Engineer: The target is a DUF4939 domain-containing protein from Elapidae, and the site is a mostly helical patch of its surface. The binder is a nanobody.

Target sequence: IKGMGKKGGSSRPGAPVGAIARRRRTPKVPPLEVKYGGDPKELGFFLAQVWNHMEEYGEDFSSEAAKVRCVTRALEGTAAKWMVTLHNDNDPLLMNYDLFMTRLQGWIE

Starting binder sequence: QLQLVESGGGLVQAGGSMRLSCAASRNIDLDVMGWHRQAPGKQRELVAKIFQGNARYADSVKGRFTISRDNTKNTVYLQMNSLKVEDTAVYYCAAKRVFGTETYWGQGTQVTVSS

Predicted complex (target, then binder):
């Protein structure tokens, strides 16, 4: 499921107990408005957009993993292919925003 | 390895202005550059930081201080206007790769604001 509570990927069991079930929710953070495909010439601009977004909204994310997902949604092309390998390997970078961004920045080099 | 050298500090009367400079030993295009200060007996605190064209300021200096950079000279500046006695501190330049873990510090420059 992607964003709608019933589509599969988060094949979540139904709420376990009466009305609680609410996972702890934080205010929605808007998505990044830029995409990044892996061109080194565009890396600085992309990193600036990510940095500014996190300076504005970083405290509103529910977890480190949520910050990583915010960035991975903006990846396309070769950068998205790299990100897919992390998912396939259950790479712990997906749970550590600072290390994930360090690796993304260094991947161009 | 990155070395940072601050300059421009000194004595100034309250209400006056002063400009600090920080020269970096390498290109800083992908670094968050910042100024921190430490008054006697207090913890070092962030004053301002900048990455590319995006600057952020501590509330206590907003509207009075401006951070800027000249990447052709690998230099960061702090323009301090309307100085107050409570701005007295050692000011340190700092640099960190925008998404890195290690922060590099200069040796500091003393700013003293007299009433």
């Amino acid at each position: 499921i992607k964003g709608m509570g019933k589509k599969g990927g988060s094949s979540r069991p139904g709420a376990p107990v009466g009305a609680i079930a609410r996972r702890r929710r934080t205010p929605k953070v808007p998505p990044l408005e830029v995409k990044y495909g892996g061109d080194p010439k565009e890396l600085g601009f992309f990193l600036a957009q990510v940095w500014n977004h996190m300076e504005e909204y970083g405290e509103d994310f529910s977890s480190e993993a949520a910050k990583v997902r915010c960035v991975t949604r903006a990846l396309e092309g070769t950068a998205a292919k790299w990100m897919v390998t992390l998912h396939n390997d259950n790479d712990p970078l997906l749970m550590n925003y600072d290390l994930f961004m360090t690796r993304l920045q260094g991947w161009i080099e | 390895q990155l070395q940072l050298v601050e300059s421009g500090g000194g004595l100034v009367q309250a209400g006056g202005s002063m400009r600090l400079s920080c020269a970096a030993s390498r290109n800083i295009d992908l670094d968050v550059m910042g100024w921190h200060r430490q008054a006697p007996g207090k913890q070092r605190e962030l004053v301002a930081k900048i990455f590319q064209g995006n600057a952020r300021y501590a509330d206590s200096v907003k509207g009075r201080f401006t951070i800027s950079r000249d990447n052709t000279k690998n230099t960061v500046y702090l323009q301090m206007n309307s100085l107050k006695v409570e701005d007295t501190a050692v000011y340190y330049c700092a640099a960190k790769r925008v998404f890195g873990t290690e922060t590099y510090w200069g040796q500091g420059t003393q700013v003293t604001v007299s009433s």

How do the two meet?

Analyst: Each structure and binding outcome here is computed, and none is measured. Numbering runs sequentially along each chain, without an antibody scheme. Side chains from all three binder CDR loops gather around target W51. CDR2 also reaches the target's acidic E55 and E56, while CDR3 lies against a hydrophobic patch that includes L47, Y97 and M101. Each round is compared with the reference, the best design so far.

Engineer: Round 1 makes the change V98W in the binder's CDR3. What happens?

Analyst: Predicted binding is far weaker. The valine rests against target W51, whereas the tryptophan variant cannot be placed reliably on the target. A large indole ring may simply not fit here.

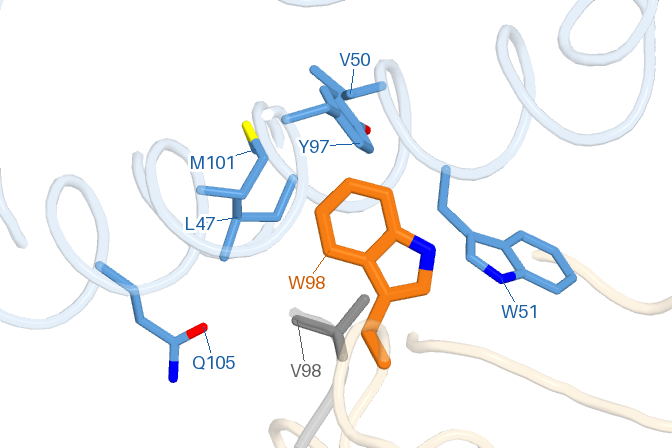
V98W is shown with the old side chain in gray, the new one in orange and target residues, including L47, W51 and M101, in blue. Throughout, dashed lines are the polar contacts of just the one model drawn; some don't hold up in repeat predictions, and the text doesn't count them.

Engineer: What about R56N, in CDR2, for round 2?

Analyst: It ranks lower. The arginine touches target W51, hydrogen bonds to N52 and forms a salt bridge with E56. Asparagine has neither its reach nor its charge, a plausible cause, though the variant's pose is too uncertain to confirm that.

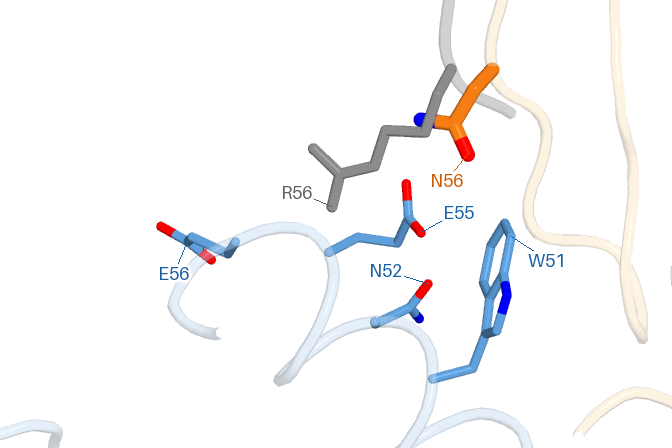
R56N is shown with target W51, N52, E55 and E56.

Engineer: Round 3 pairs V32I in CDR1 with Q52V in CDR2.

Analyst: The pair is predicted to be strongly deleterious. In the reference, binder V32 meets target W51 and binder Q52 meets target A48. The variant has no dependable pose, and the effects of the two changes cannot be separated.

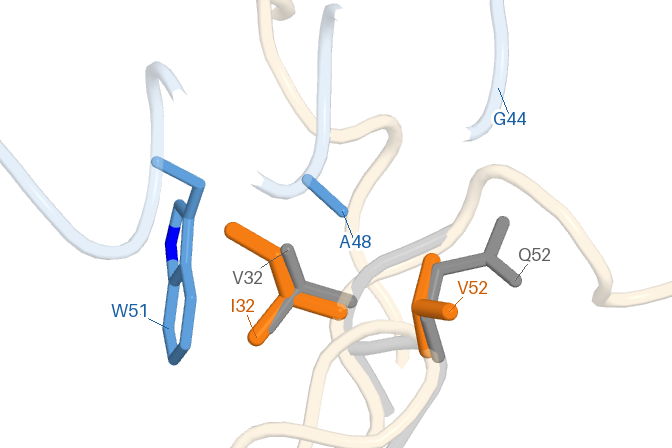
Q52V and V32I appear with target G44, A48 and W51.

Engineer: How does F99Q, in CDR3, fare in round 4?

Analyst: It is predicted to destabilize the complex. The phenylalanine nestles among target L47, V50, W51, Y97 and M101, and its backbone hydrogen bonds to T102. The variant's placement is uncertain, but a polar amide is probably a poor substitute for a ring in such hydrophobic surroundings.

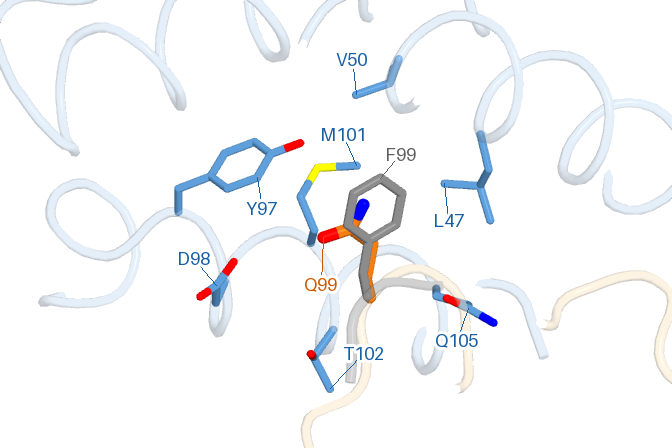
F99Q is drawn with target residues including L47, V50, Y97 and M101.

Engineer: Round 5 combines Q52M and V98L.

Analyst: That design ranks far lower, so the starting design remains the reference. The original side chains touch target A48 and W51, respectively. With no trustworthy pose for the variant, contacts cannot explain the drop.

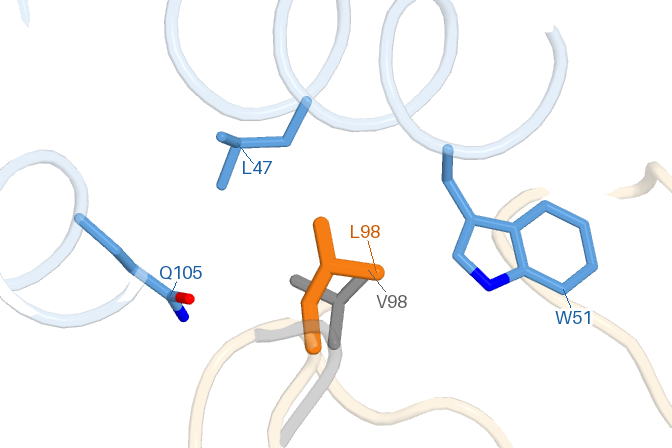
V98L is laid onto the earlier design's pose, beside target L47, W51 and Q105.

Engineer: What does N54L, in CDR2, do in round 6?

Analyst: Predicted binding is stronger, and N54L joins the reference. The asparagine lies against target W51 and N52, while the leucine lies against A48 and N52. Binder R56 also gains packing against target E55, although binder F99 loses touch with target V50. A nonpolar side chain likely suits the methyl group of A48 better than an amide does.

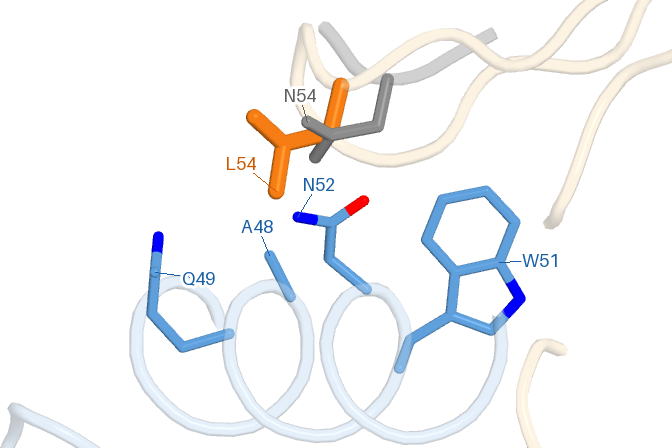
N54L is shown with target A48, Q49, W51 and N52.

Engineer: Round 7 brings K49L and R56Y, both in CDR2.

Analyst: Together they are predicted to destabilize the complex severely. In the reference, binder K49 and R56 both touch target W51 and form salt bridges with target E55 and E56, respectively. No reliable pose emerges for the variant. Removing both positive charges probably leaves that acidic patch without partners.

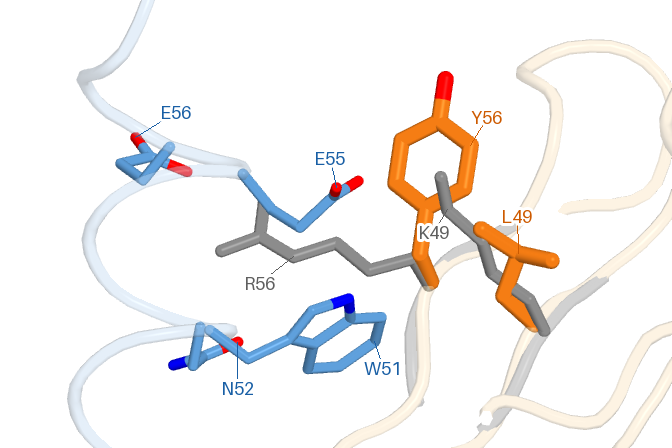
R56Y and K49L are laid onto the earlier design's pose, near target W51, N52, E55 and E56.

Engineer: And F51W, in CDR2, for round 8?

Analyst: It ranks far lower. Binder F51 fits against target L47, A48 and W51, and the variant cannot be positioned with confidence. Tryptophan keeps the aromatic character, so its greater size or different shape is the likely problem.

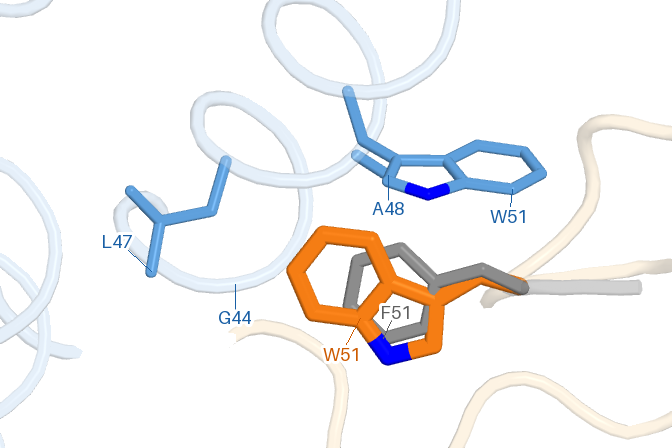
Binder F51W appears with target G44, L47, A48 and W51.

Engineer: Round 9 combines the reversal L54N with R56F.

Analyst: Predicted binding is weaker. Binder position 54 trades target A48 for W51 again. Phenylalanine at 56 still lies against target W51 and E55, but it cannot make the hydrogen bond to N52 or the salt bridge with E56. Packing alone may not replace those polar links, though the reversal could also account for the decline.

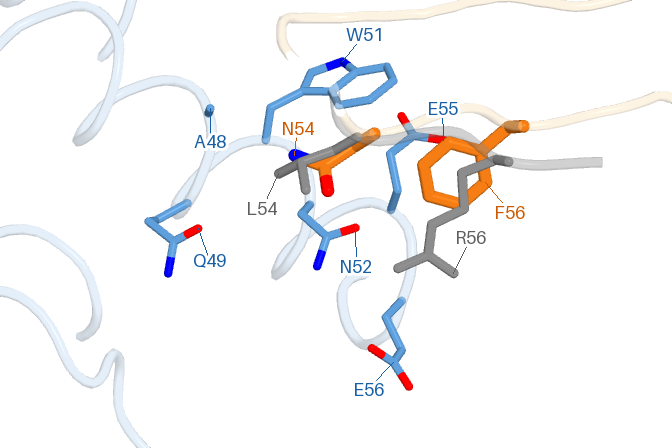
R56F and L54N are drawn with target residues including A48, W51, N52 and E56.

Engineer: What comes of R56N with F99L in round 10?

Analyst: The combination is predicted to be highly deleterious. Binder N56 offers only a hydrogen bond to target E55 in place of the arginine's network. Binder L99 keeps target L47 and M101 and touches Q105, but loses W51, Y97 and a backbone hydrogen bond to Q105. Nearby, binder R97 loses its packing against target Q105 and its salt bridge with E109. Both changes may contribute.

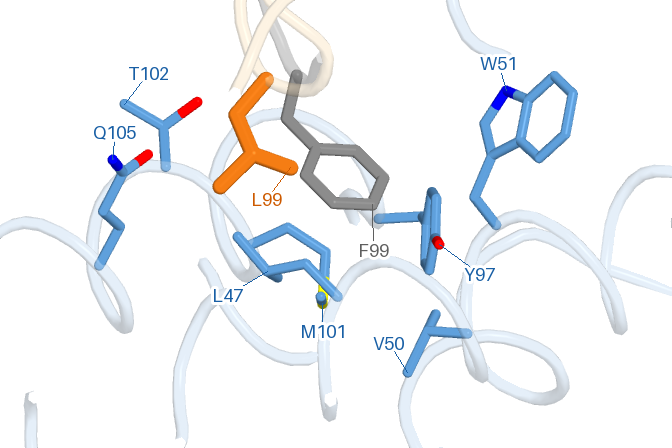
F99L is shown with target residues including L47, W51, Y97 and M101.

Engineer: Round 11 takes V98L by itself.

Analyst: This ranks lower. Leucine keeps the valine's contact with target W51 and adds L47, but binder F99 loses L47, and binder R97 loses target Q105 and E109. The larger side chain seems to gain its contact at its neighbors' expense.

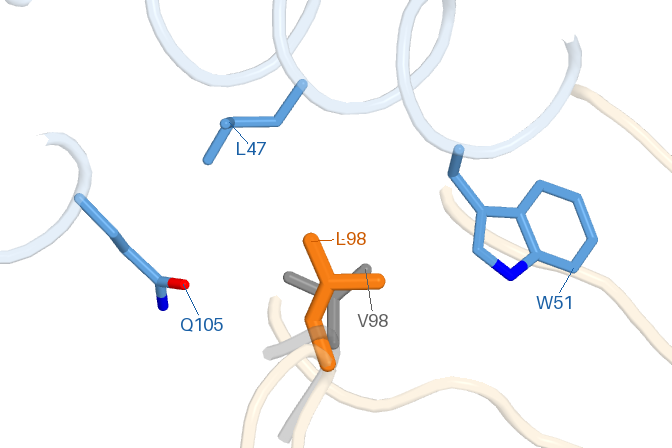
V98L appears beside target L47, W51 and Q105.

Engineer: In round 12, the changes are I50L in CDR2 and F99M.

Analyst: They are predicted to destabilize the complex. Neither residue at binder position 50 touches the target consistently. Methionine at 99 meets target M101 and Q105 and keeps the backbone bond to T102, but gives up L47, W51 and Y97. Binder R97 again loses its partners. A flexible chain may cover this patch less well than a ring, though an indirect effect of I50L is possible.

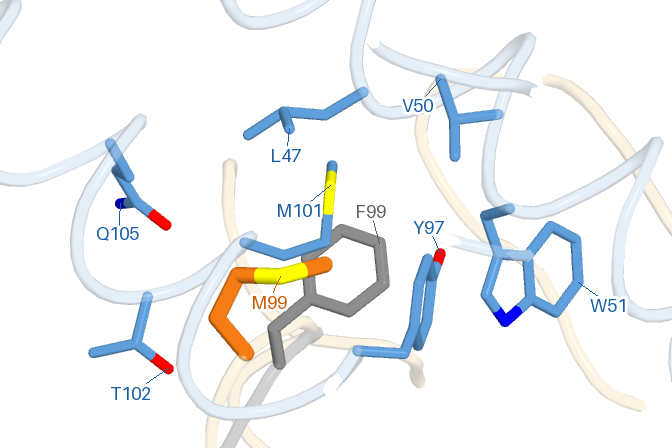
F99M is drawn with target residues including L47, W51, Y97 and M101.

Engineer: How about Q52E with V98L in round 13?

Analyst: Predicted binding is much weaker. Binder E52 keeps target A48 and adds G44, while binder L98 again adds target L47. Meanwhile binder F99 loses target W51, and binder R97 loses target Q105 and E109. The fall is larger than with V98L alone, which suggests that a negative charge at 52 carries its own cost, at least in this pairing.

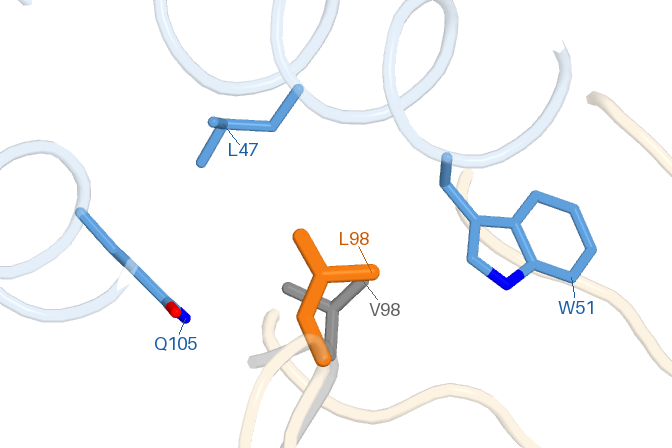
V98L is shown with target L47, W51 and Q105.

Engineer: Round 14 makes the change V98G.

Analyst: It ranks far higher and becomes the reference. Glycine gives up the valine's contact with target W51, and its backbone hydrogen bonds to Q105. Binder F99 regains target V50, and binder L54 picks up target Q49. Removing the side chain may give CDR3 the room or flexibility to settle against the helices.

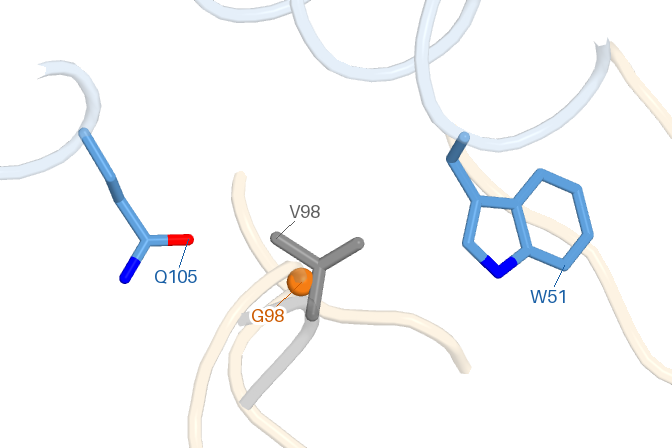
V98G appears with target W51 and Q105.

Engineer: What does G53E, in CDR2, do in round 15?

Analyst: The change is predicted to be neutral and is not carried forward. Neither glycine nor glutamate makes lasting contact with the target, so the added side chain probably points into solvent.

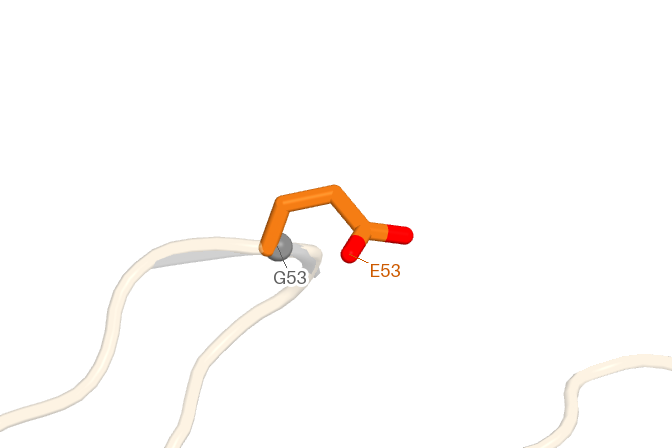
G53E is shown with no target residue close enough to be drawn.

Engineer: Round 16 applies F51W to the reference that now carries G98.

Analyst: Once more, predicted binding is far weaker. The phenylalanine sits against target L47, A48 and W51, and the tryptophan variant has no convincing pose. Whatever room glycine provides in CDR3 apparently does not help a larger ring here.

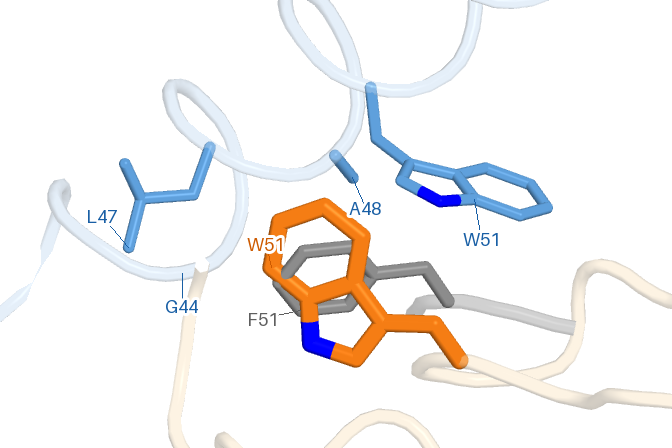
Binder F51W is drawn beside target G44, L47, A48 and W51.

Engineer: And G98Q in round 17?

Analyst: It is predicted to be deleterious. Glutamine touches target W51, but the backbone bond to Q105 disappears. Binder F99 gains target D98 while losing L47, V50 and W51. As with leucine, a longer side chain at binder position 98 appears to draw F99 out of its hydrophobic seat.

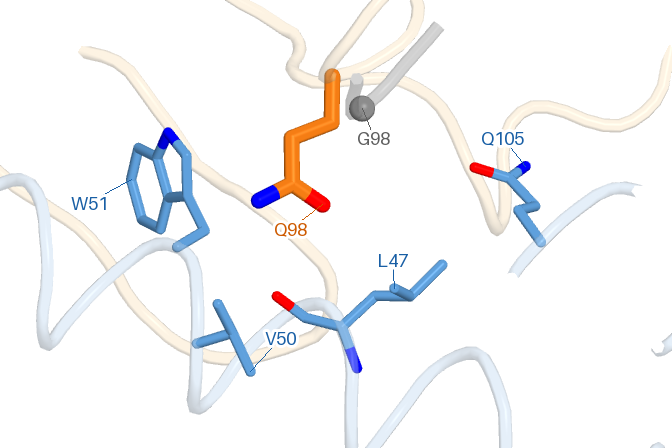
G98Q is shown with target L47, V50, W51 and Q105.

Engineer: Round 18 pairs V32I with T103I, in CDR3.

Analyst: The pair is predicted to stabilize the complex, and both changes enter the reference. Binder I32 touches target W51 just as the valine does, and binder position 103 has no persistent target contact before or after. Binder L30 newly reaches target L43 and E109, perhaps through a shift in CDR1, but neither change can take the credit alone. Binder G98 loses its bond to target Q105, hinting that glycine's value lies more in its small size than in that bond.

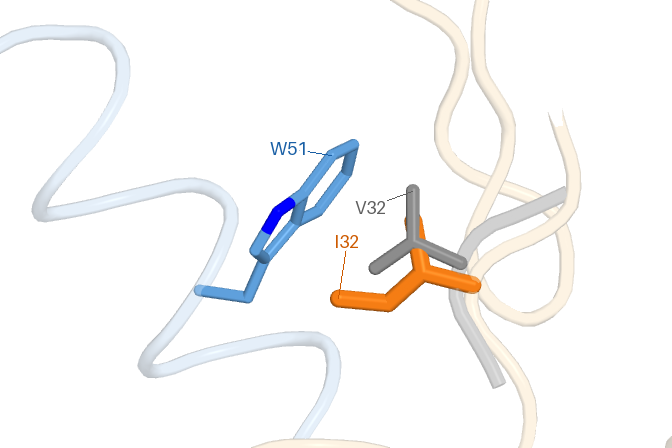
V32I appears beside target W51.

Engineer: What happens with F51V in round 19?

Analyst: The design ranks far lower and the change is dropped. Valine is probably too short to span target L47, A48 and W51 as the phenylalanine does, although the variant yields no pose firm enough to check.

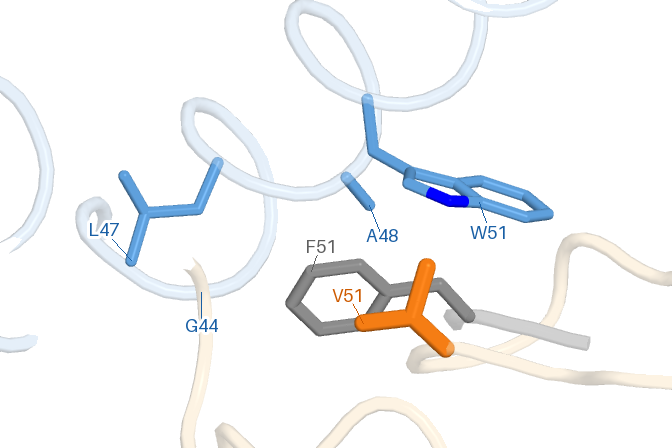
Binder F51V is shown with target G44, L47, A48 and W51.

Engineer: Which design is best overall?

Analyst: It is the reference from round 18, carrying V32I, N54L, V98G and T103I. It ranks far higher than the starting design, and its interface is predicted with confidence.

Final binder sequence: QLQLVESGGGLVQAGGSMRLSCAASRNIDLDIMGWHRQAPGKQRELVAKIFQGLARYADSVKGRFTISRDNTKNTVYLQMNSLKVEDTAVYYCAAKRGFGTEIYWGQGTQVTVSS

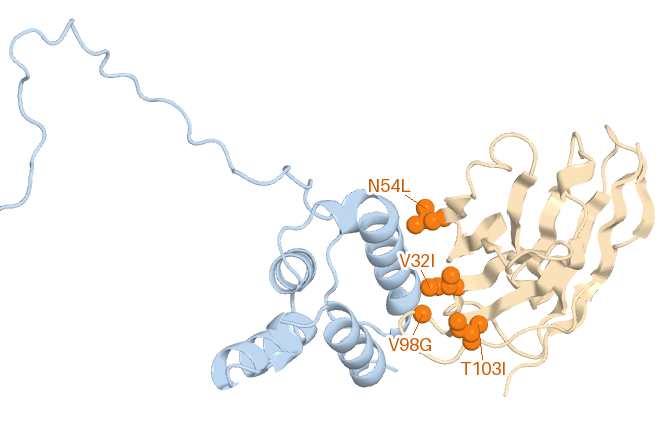
The whole final complex is shown with the target in pale blue, the binder in pale orange and the side chains that differ from the start as orange spheres.

Engineer: So what does this target want from a binder?

Analyst: The predictions favor a close hydrophobic fit around target W51 and L47, carried by phenylalanines at binder positions 51 and 99, with I32 alongside. F99 also ties its backbone to target T102 and Q105. Leucine is preferred to asparagine at binder position 54, where it covers target A48, Q49 and N52, and glycine is preferred at 98, apparently because it leaves F99 room to sit properly.

Around that core, the favored designs match the target's acidic residues with positive side chains: binder K49 with target E55, R56 with E56, and R97 with E109. Of these, only R56 is supported by a change made alone. Binder Q52 is best left in place, with the caution that all its replacements come paired with other changes.

The predictions argue against a larger or smaller residue at binder position 51, loss of the ring at 99, loss of the charge at 56, and bulk at 98. A new contact seems to be worth little here if it displaces a neighbor that already fits.